# Designing a minibinder against a Deinococcus 8-oxo-dGTP diphosphatase

The site on this Deinococcus 8-oxo-dGTP diphosphatase posed a familiar chemical problem: nonpolar side chains lay among charges and backbone polar groups. Covering nonpolar surface is generally favorable, but covering a polar group is costly unless its hydrogen bonds to water are replaced.

Target sequence: MRIVVAGILEREGPGGVRQVLVGARSSPAWAAGLWEFPGGKVEDGETPGEALAREWREELGAEVEAGGEVYRRELDTPVGPFLLVALRVRLLAEEPRPLEHRALAWVAPADLTRLKLLPSNVPIASVLNEEP

Starting 69-residue helical binder: DDEEDEEEIEDMRVMLDFMDFLSKKQRKKLLRKILKTLREKFSKEKTDDFKDRFYKFYGYDLEDVLKDQ

The two are predicted to dock like this:
């Protein structure tokens, strides 16, 4: 089972509007320019939370702590099953910077549909938009 | 059934998001199976639409997987 994690970092924007962090991918060439909730593959010996902390440090230069689960999807594929897990994260130190992404954006959940999200991330945006 | 077709097509698009985590050989296997499924189960119109969207987003002609034996 391959497990992939995505992190949901929230902040309060202007007027008290909730915003979440997304990044536009720079690689690989076939996915460049699509937006995602930053994350990556869980490696052997890691928990999903540990993988998120590692990926966010590497990709964003940010220190985060993983929290509650927002979404999960198991997908059977011709090359084996995948599990996508989206977890909330809390920022501990260092504001996120686009160390590997083309751009970062803080976006209200209602506005996520204006971005070309990775198809796997679209349901995550839907869940976030349905939250009170 | 158009609703079931659209779900199956969307699942195939989701599978593509995981290609970054696959070997070159596994990527080819995945893409070949997707193309085979499109050709066998779906109309030419839906197959062409998938291939056009794939090319627009990924810059790769899905048909080329058939040329790589």
């Amino acid at each position: 089972m391959r497990i992939v994690v995505a992190g949901i970092l929230e902040r309060e924007g202007p007027g008290g509007v909730r915003q979440v962090l997304v990044g536009a991918r720079s690689s690989p060439a076939w996915a460049a320019g699509l937006w995602e909730f930053p994350g990556g593959k869980v490696e052997d010996g890691e928990t999903p939370g540990e993988a998120l902390a590692r990926e966010w440090r590497e990709e964003l230069g940010a220190e985060v702590e993983a929290g509650g689960e927002v979404y999960r999807r198991e997908l059977d594929t011709p090359v084996g099953p995948f599990l996508l897990v989206a977890l909330r994260v809390r920022l501990l130190a260092e504001e996120p910077r686009p160390l590997e992404h083309r751009a970062l954006a803080w976006v209200a959940p209602a506005d996520l549909t204006r971005l070309k999200l990775l198809p796997s991330n679209v349901p995550i945006a839907s869940v976030l938009n349905e939250e009170p | 059934d158009d609703e079931e077709d659209e779900e199956e097509i969307e699942d195939m698009r989701v599978m593509l998001d995981f290609m970054d985590f696959l070997s070159k050989k596994q990527r080819k296997k995945l893409l070949r199976k997707i193309l085979k499924t499109l050709r066998e189960k779906f109309s030419k119109e839906k197959t062409d639409d998938f291939k056009d969207r794939f090319y627009k987003f990924y810059g790769y002609d899905l048909e080329d997987v058939l040329k790589d034996q």

All structures and binding outcomes here were computed, not measured. At each step, a script made changes to the best binder so far, called the working design.

## Step 1: D17M

The binder bearing D17M was predicted to stick far worse than the starting design. In binder helix 1, D17 had lain against target L118, P119 and S120, hydrogen-bonding to both the backbone and side chain of S120. Methionine cannot reproduce those bonds, a likely cause, although the variant could not be placed reliably.

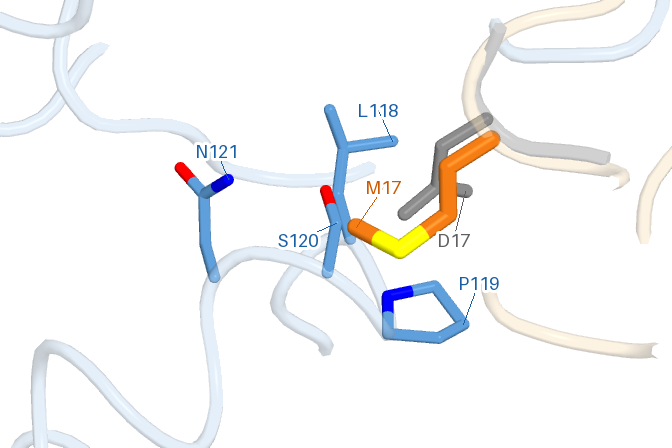
D17M overlaid on the earlier pose, with the old side chain gray, the new one orange and target L118, P119, S120 and N121 blue. Dashes in these pictures mark polar contacts in a single prediction; only those that persist from model to model count as bonds in the text.

## Step 2: Y58M

Once the binder acquired Y58M, the modelled complex was less stable. The helix 3 tyrosine had touched target W30 and A31, whereas methionine reached only W30, perhaps fitting that loop less fully. The starting design stayed.

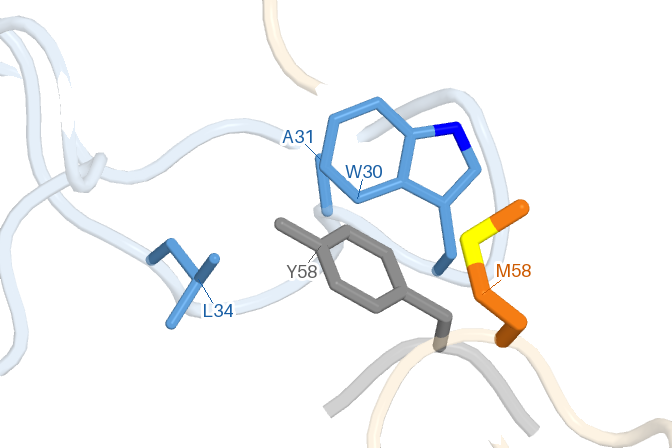
Y58M beside target W30, A31 and L34.

## Step 3: D20L and V65I

D20L with V65I registered a predicted improvement. In helix 1, D20 had formed a salt bridge with target R25 and touched P28. Leucine gave up the charge pair but packed against both residues, plus W30 and L118. In helix 4, I65 reached target W30, where valine had made no lasting contact. Added nonpolar burial probably helped, though neither change was isolated. Both entered the working design.

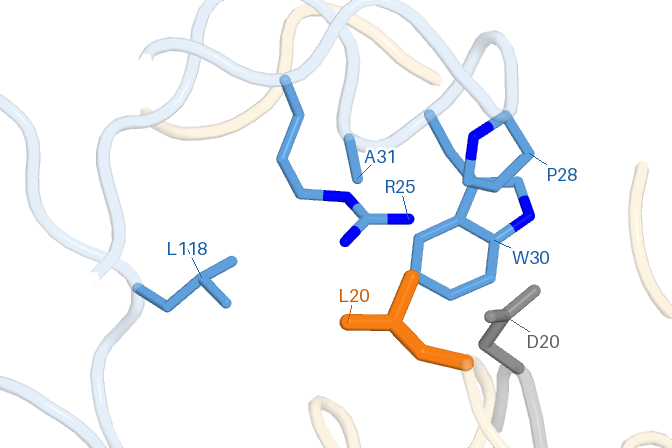
D20L among target R25, P28, W30, A31 and L118.

## Step 4: D11W and D17H

With D11W and D17H in place, predicted binding fell sharply. These helix 1 changes removed the carboxylates that had paired with target R73 and S120. No dependable pose emerged, so the new contacts were unknown, but the result echoed the earlier loss of D17. Neither change was kept.

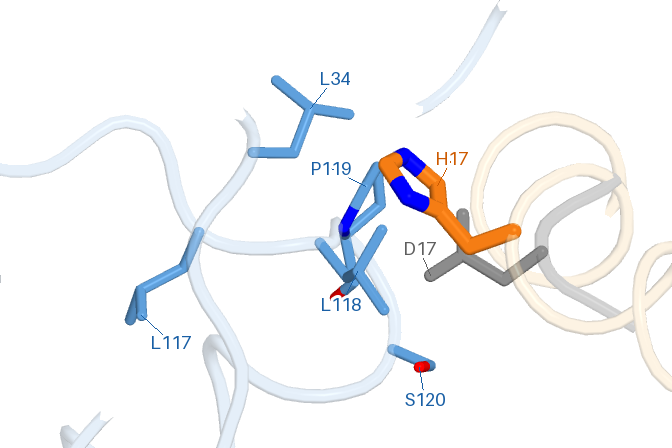
D17H overlaid on the earlier pose, near target L118, P119 and S120.

## Step 5: D17I, L20F and L30F

The variant with D17I, L20F and L30F lost much of its predicted affinity and was discarded. Isoleucine's side chain cannot hydrogen-bond to target S120, which may have been reason enough. With the binder's placement uncertain, the phenylalanines, replacing leucines beside target W30 and P78, could not be judged.

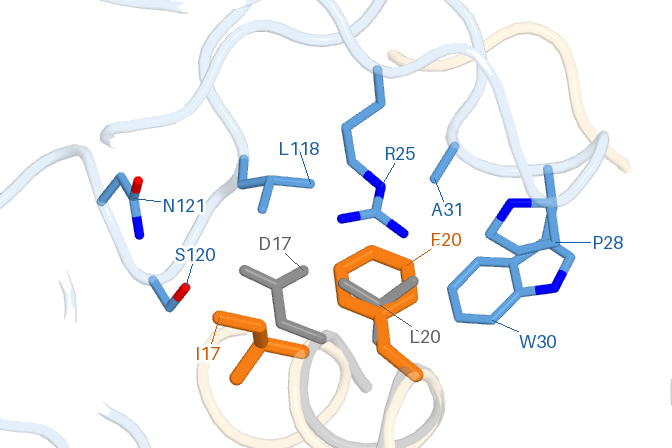
L20F and D17I near target R25, W30, L118 and S120.

## Step 6: M19L and Y58K

Taking on M19L and Y58K brought a large loss of computed binding. Binder residue 19 still touched target W30, but K58 found no stable partner where tyrosine had met target L34. Neighboring binder F57 also lost target L34 and K116, suggesting that helix 3 had loosened. The pair was dropped.

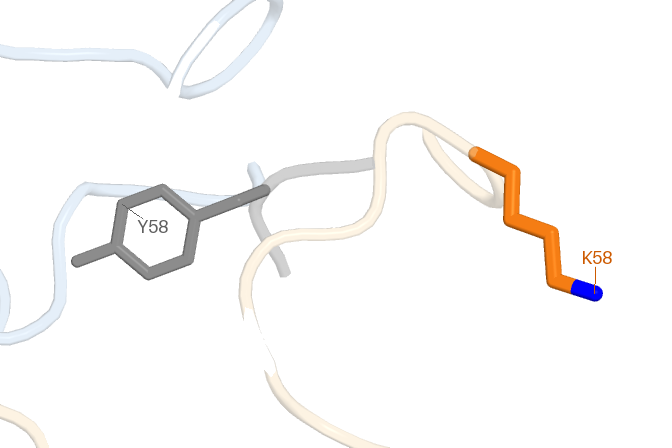
Y58K, with the old binder overlaid on the new pose.

## Step 7: M15Q, F21Y and L30F

The binder bearing M15Q, F21Y and L30F was predicted to stick better than the working design. Q15 exchanged packing against target L75 for a hydrogen bond to the D76 backbone. Y21 kept target V4 and K41 while trading G40 for F82. In helix 2, F30 added target T77 to P78 and V79. Fuller coverage around that loop plausibly helped, but the credit belonged to the set, and all three were carried forward.

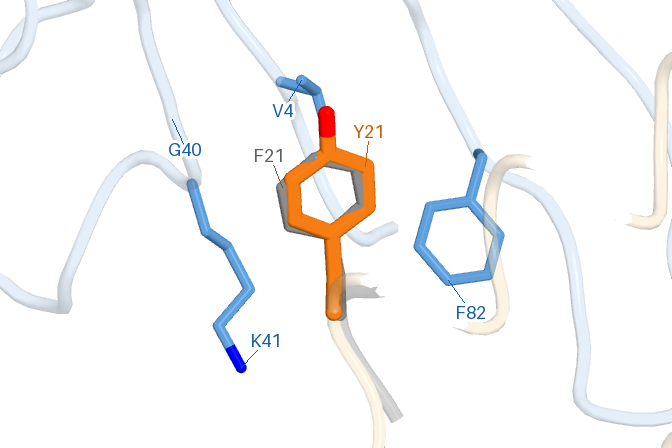
F21Y beside target V4, G40, K41 and F82.

## Step 8: D17E and Y60W

After the binder acquired D17E and Y60W, the modelled complex was far less stable, and both were rejected. E17 retained the hydrogen bonds to target S120, and W60, in a binder loop, still met target A29 and W30. The contacts did not explain so large a drop, though glutamate's extra length may have strained the fit.

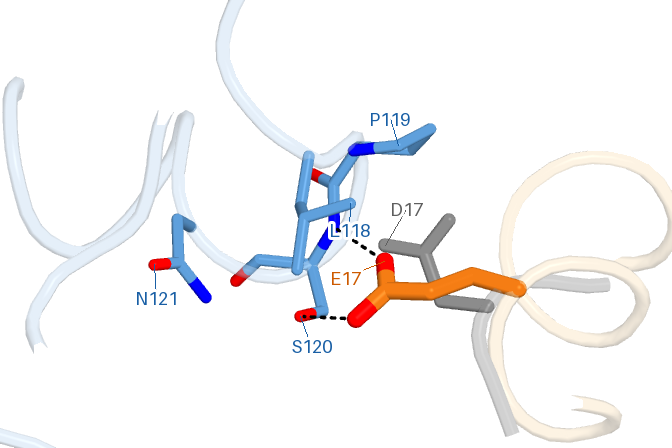
D17E beside target L118, P119, S120 and N121.

## Step 9: D11T, I34V and Y60E

D11T, I34V and Y60E together marked a predicted regression. T11 lost the salt bridge to target R73, the shorter V34 only grazed target P78, and E60 kept target W30 but lost A29. Each change thinned a contact, so this step alone could not assign blame. None was retained.

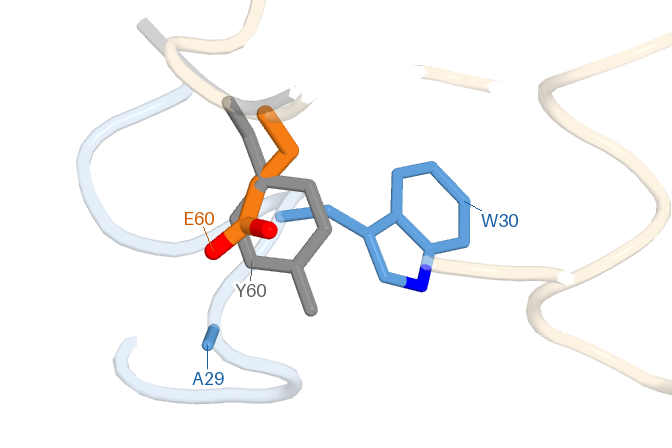
Y60E beside target A29 and W30.

## Step 10: D11T

With only D11T in place, predicted binding stayed about level, and the working design kept D11. Threonine merely brushed target R73 and L75. The salt bridge therefore seemed dispensable, which pointed to I34V, Y60E or both in the previous step.

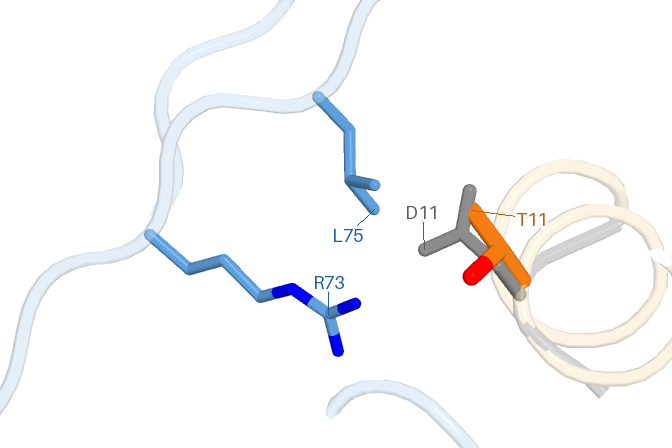
D11T beside target R73 and L75.

## Step 11: D11M, M19L and Y58K

The variant with D11M, M19L and Y58K suffered a large loss of predicted affinity and was set aside. M11 rested against target R73 and L75, and L19 kept target W30. K58 lost tyrosine's contacts with target W30 and L34, and binder F57 again lost its backbone hydrogen bond to target K116. Lysine was the likelier cause, but was never separated from M19L.

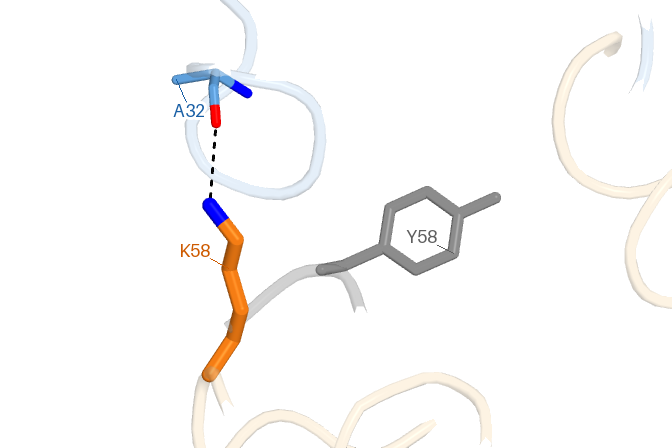
Y58K near target A32, with the old binder overlaid on the new pose.

## Step 12: K33M

Taking on K33M left computed binding essentially unchanged. Methionine preserved the packing from helix 2 against target P78 but lacked lysine's hydrogen bond to its backbone. That bond apparently added little, as is common where water competes. K33 stayed.

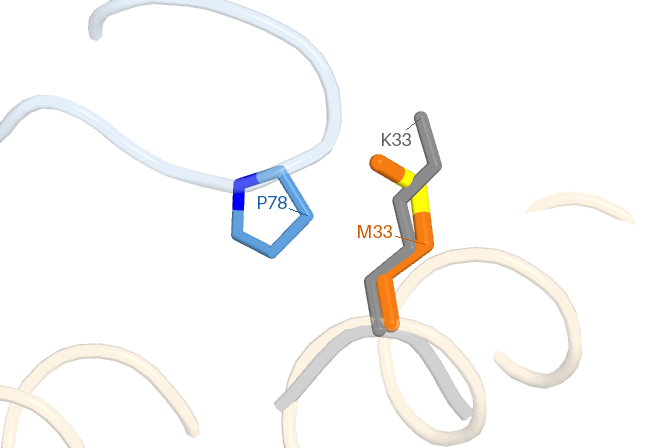
K33M beside target P78.

## Step 13: Y21E and Y60R

The binder bearing Y21E and Y60R was predicted to stick less well and was not kept. E21 gained a hydrogen bond to the backbone of target K41 but lost F82, while R60 lost target A29. The new bond seemingly could not repay the removal of two aromatic rings.

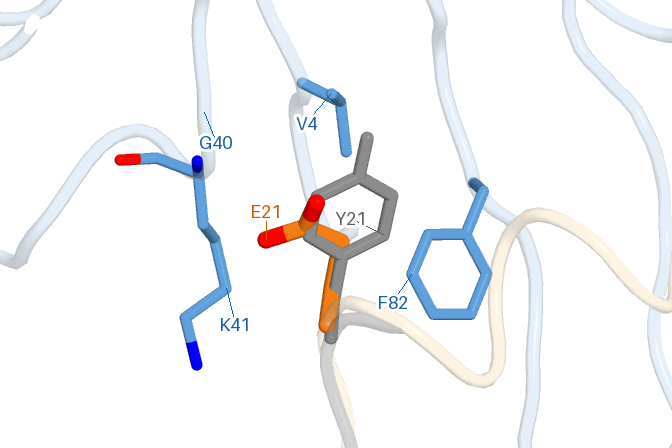
Y21E beside target V4, G40, K41 and F82.

## Step 14: R13K and Q15R

Given R13K and Q15R, the binder formed a less stable modelled complex. Binder residue 13 only skimmed target P119 in either form. R15 kept the hydrogen bond to target D76 but lost glutamine's packing against T77, perhaps because arginine was too long there. Both changes were dropped.

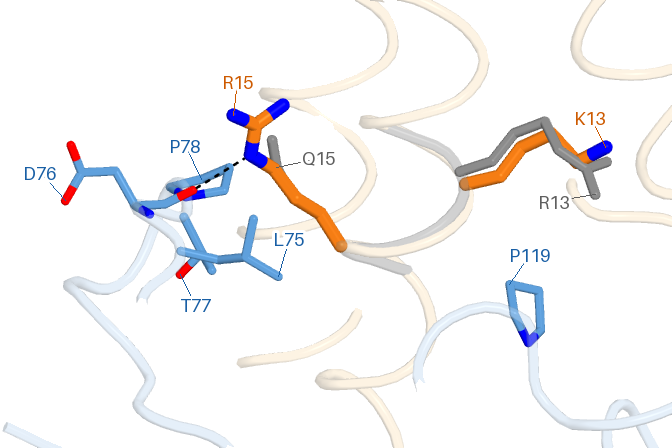
Q15R and R13K near target D76, T77 and P119.

## Step 15: F18L, F30L and I34V

F18L, F30L and I34V amounted to a predicted setback. Binder F18 had touched target V4, L75, F82, L84 and S120, whereas leucine reached only F82. L30 lost target T77, and V34 no longer held target P78. The smaller side chains probably left the surface underfilled, and the working design stood.

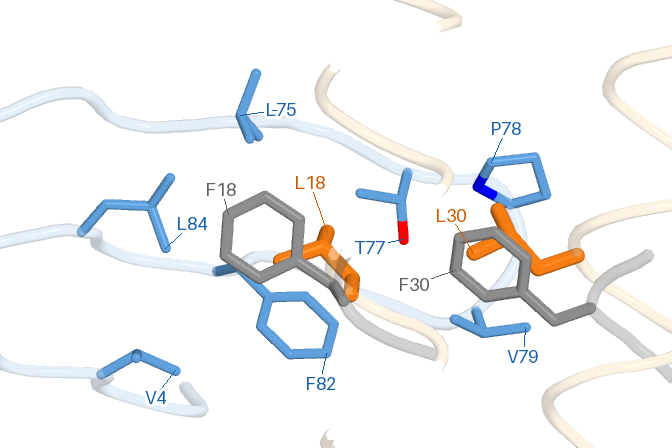
F18L and F30L among target V4, L75, T77, P78 and F82.

## Step 16: Y58R

With Y58R in place, predicted binding rose. Arginine kept the contact with target L34 and replaced packing against W30 with a hydrogen bond to its backbone. Its long arm and flat guanidinium group may have combined packing and bonding in a way that tyrosine, methionine and lysine had not. Y58R joined the working design.

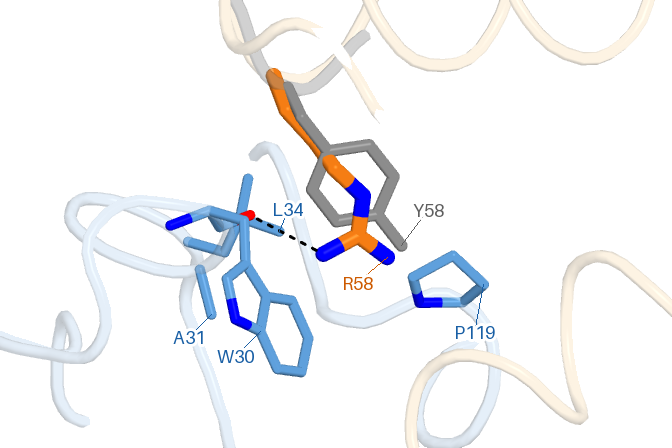
Y58R beside target W30, A31, L34 and P119.

## Step 17: D11T

The D11T variant roughly kept the predicted affinity of the new working design. A salt bridge to target R73 again gave way to glancing contacts with R73 and L75, supporting the view that this charge pair mattered little. The change was not adopted.

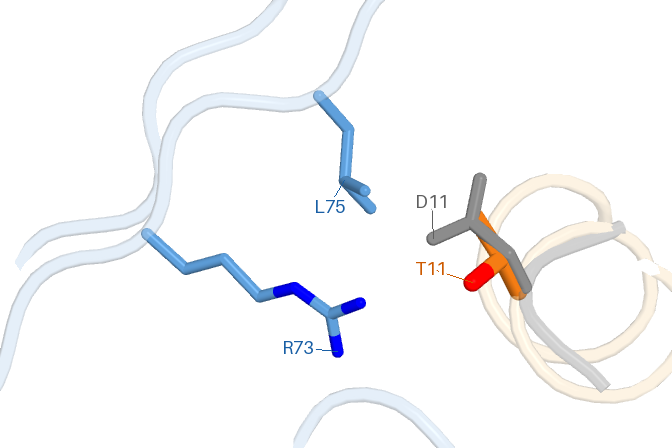
D11T near target R73 and L75.

## Step 18: Q15R, D17S and Y60W

Taking on Q15R, D17S and Y60W produced a steep loss of computed binding. S17 bonded to the backbone of target S120 but no longer to its side chain, and R15 scarcely reached target D76. W60 gained a hydrogen bond to the backbone of target W30 and contacts with L34 and P119, apparently too little compensation. All three were rejected.

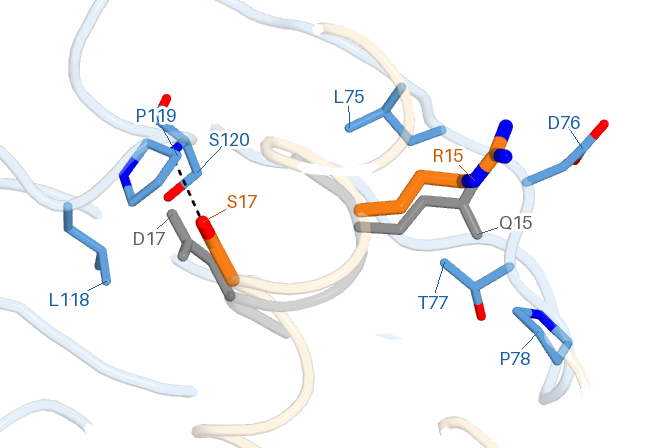
D17S and Q15R near target D76, T77, L118 and S120.

## The resulting design

The best design overall came from step 16. It carried M15Q, D20L, F21Y, L30F, Y58R and V65I, and was predicted to bind far better than the start.

Final sequence: DDEEDEEEIEDMRVQLDFMLYLSKKQRKKFLRKILKTLREKFSKEKTDDFKDRFYKFRGYDLEDILKDQ

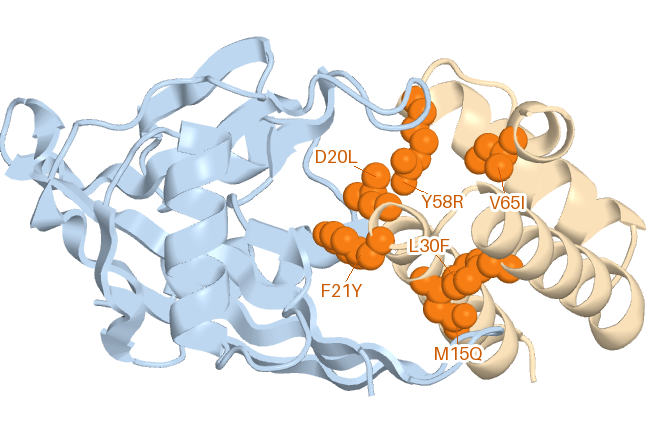
The final complex, with the target pale blue, the binder pale orange and side chains that differ from the start as orange spheres.

## What this target wanted from a binder

The predictions favored aspartate at binder position 17, hydrogen-bonded to target S120. Every variant that replaced it fared far worse, even with glutamate, although only methionine was tested alone.

Around that anchor, they favored substantial nonpolar packing: binder F18 and Y21 against target V4 and F82, binder F30 and I34 against the target's P78 loop, and binder L20, Y60 and I65 around target W30. They also favored polar side chains that both packed and bonded to the target backbone, namely binder Q15 at target D76 and binder R58 at target W30. Apart from R58, these preferences were inferred from combined changes.

The predictions argued against shrinking binder residues 18, 30 and 34 together, and against variants with charges at 21 or 60, tryptophan at 60, arginine at 15, or methionine or lysine at 58. They were largely indifferent to the salt bridge from binder D11 and the hydrogen bond from binder K33.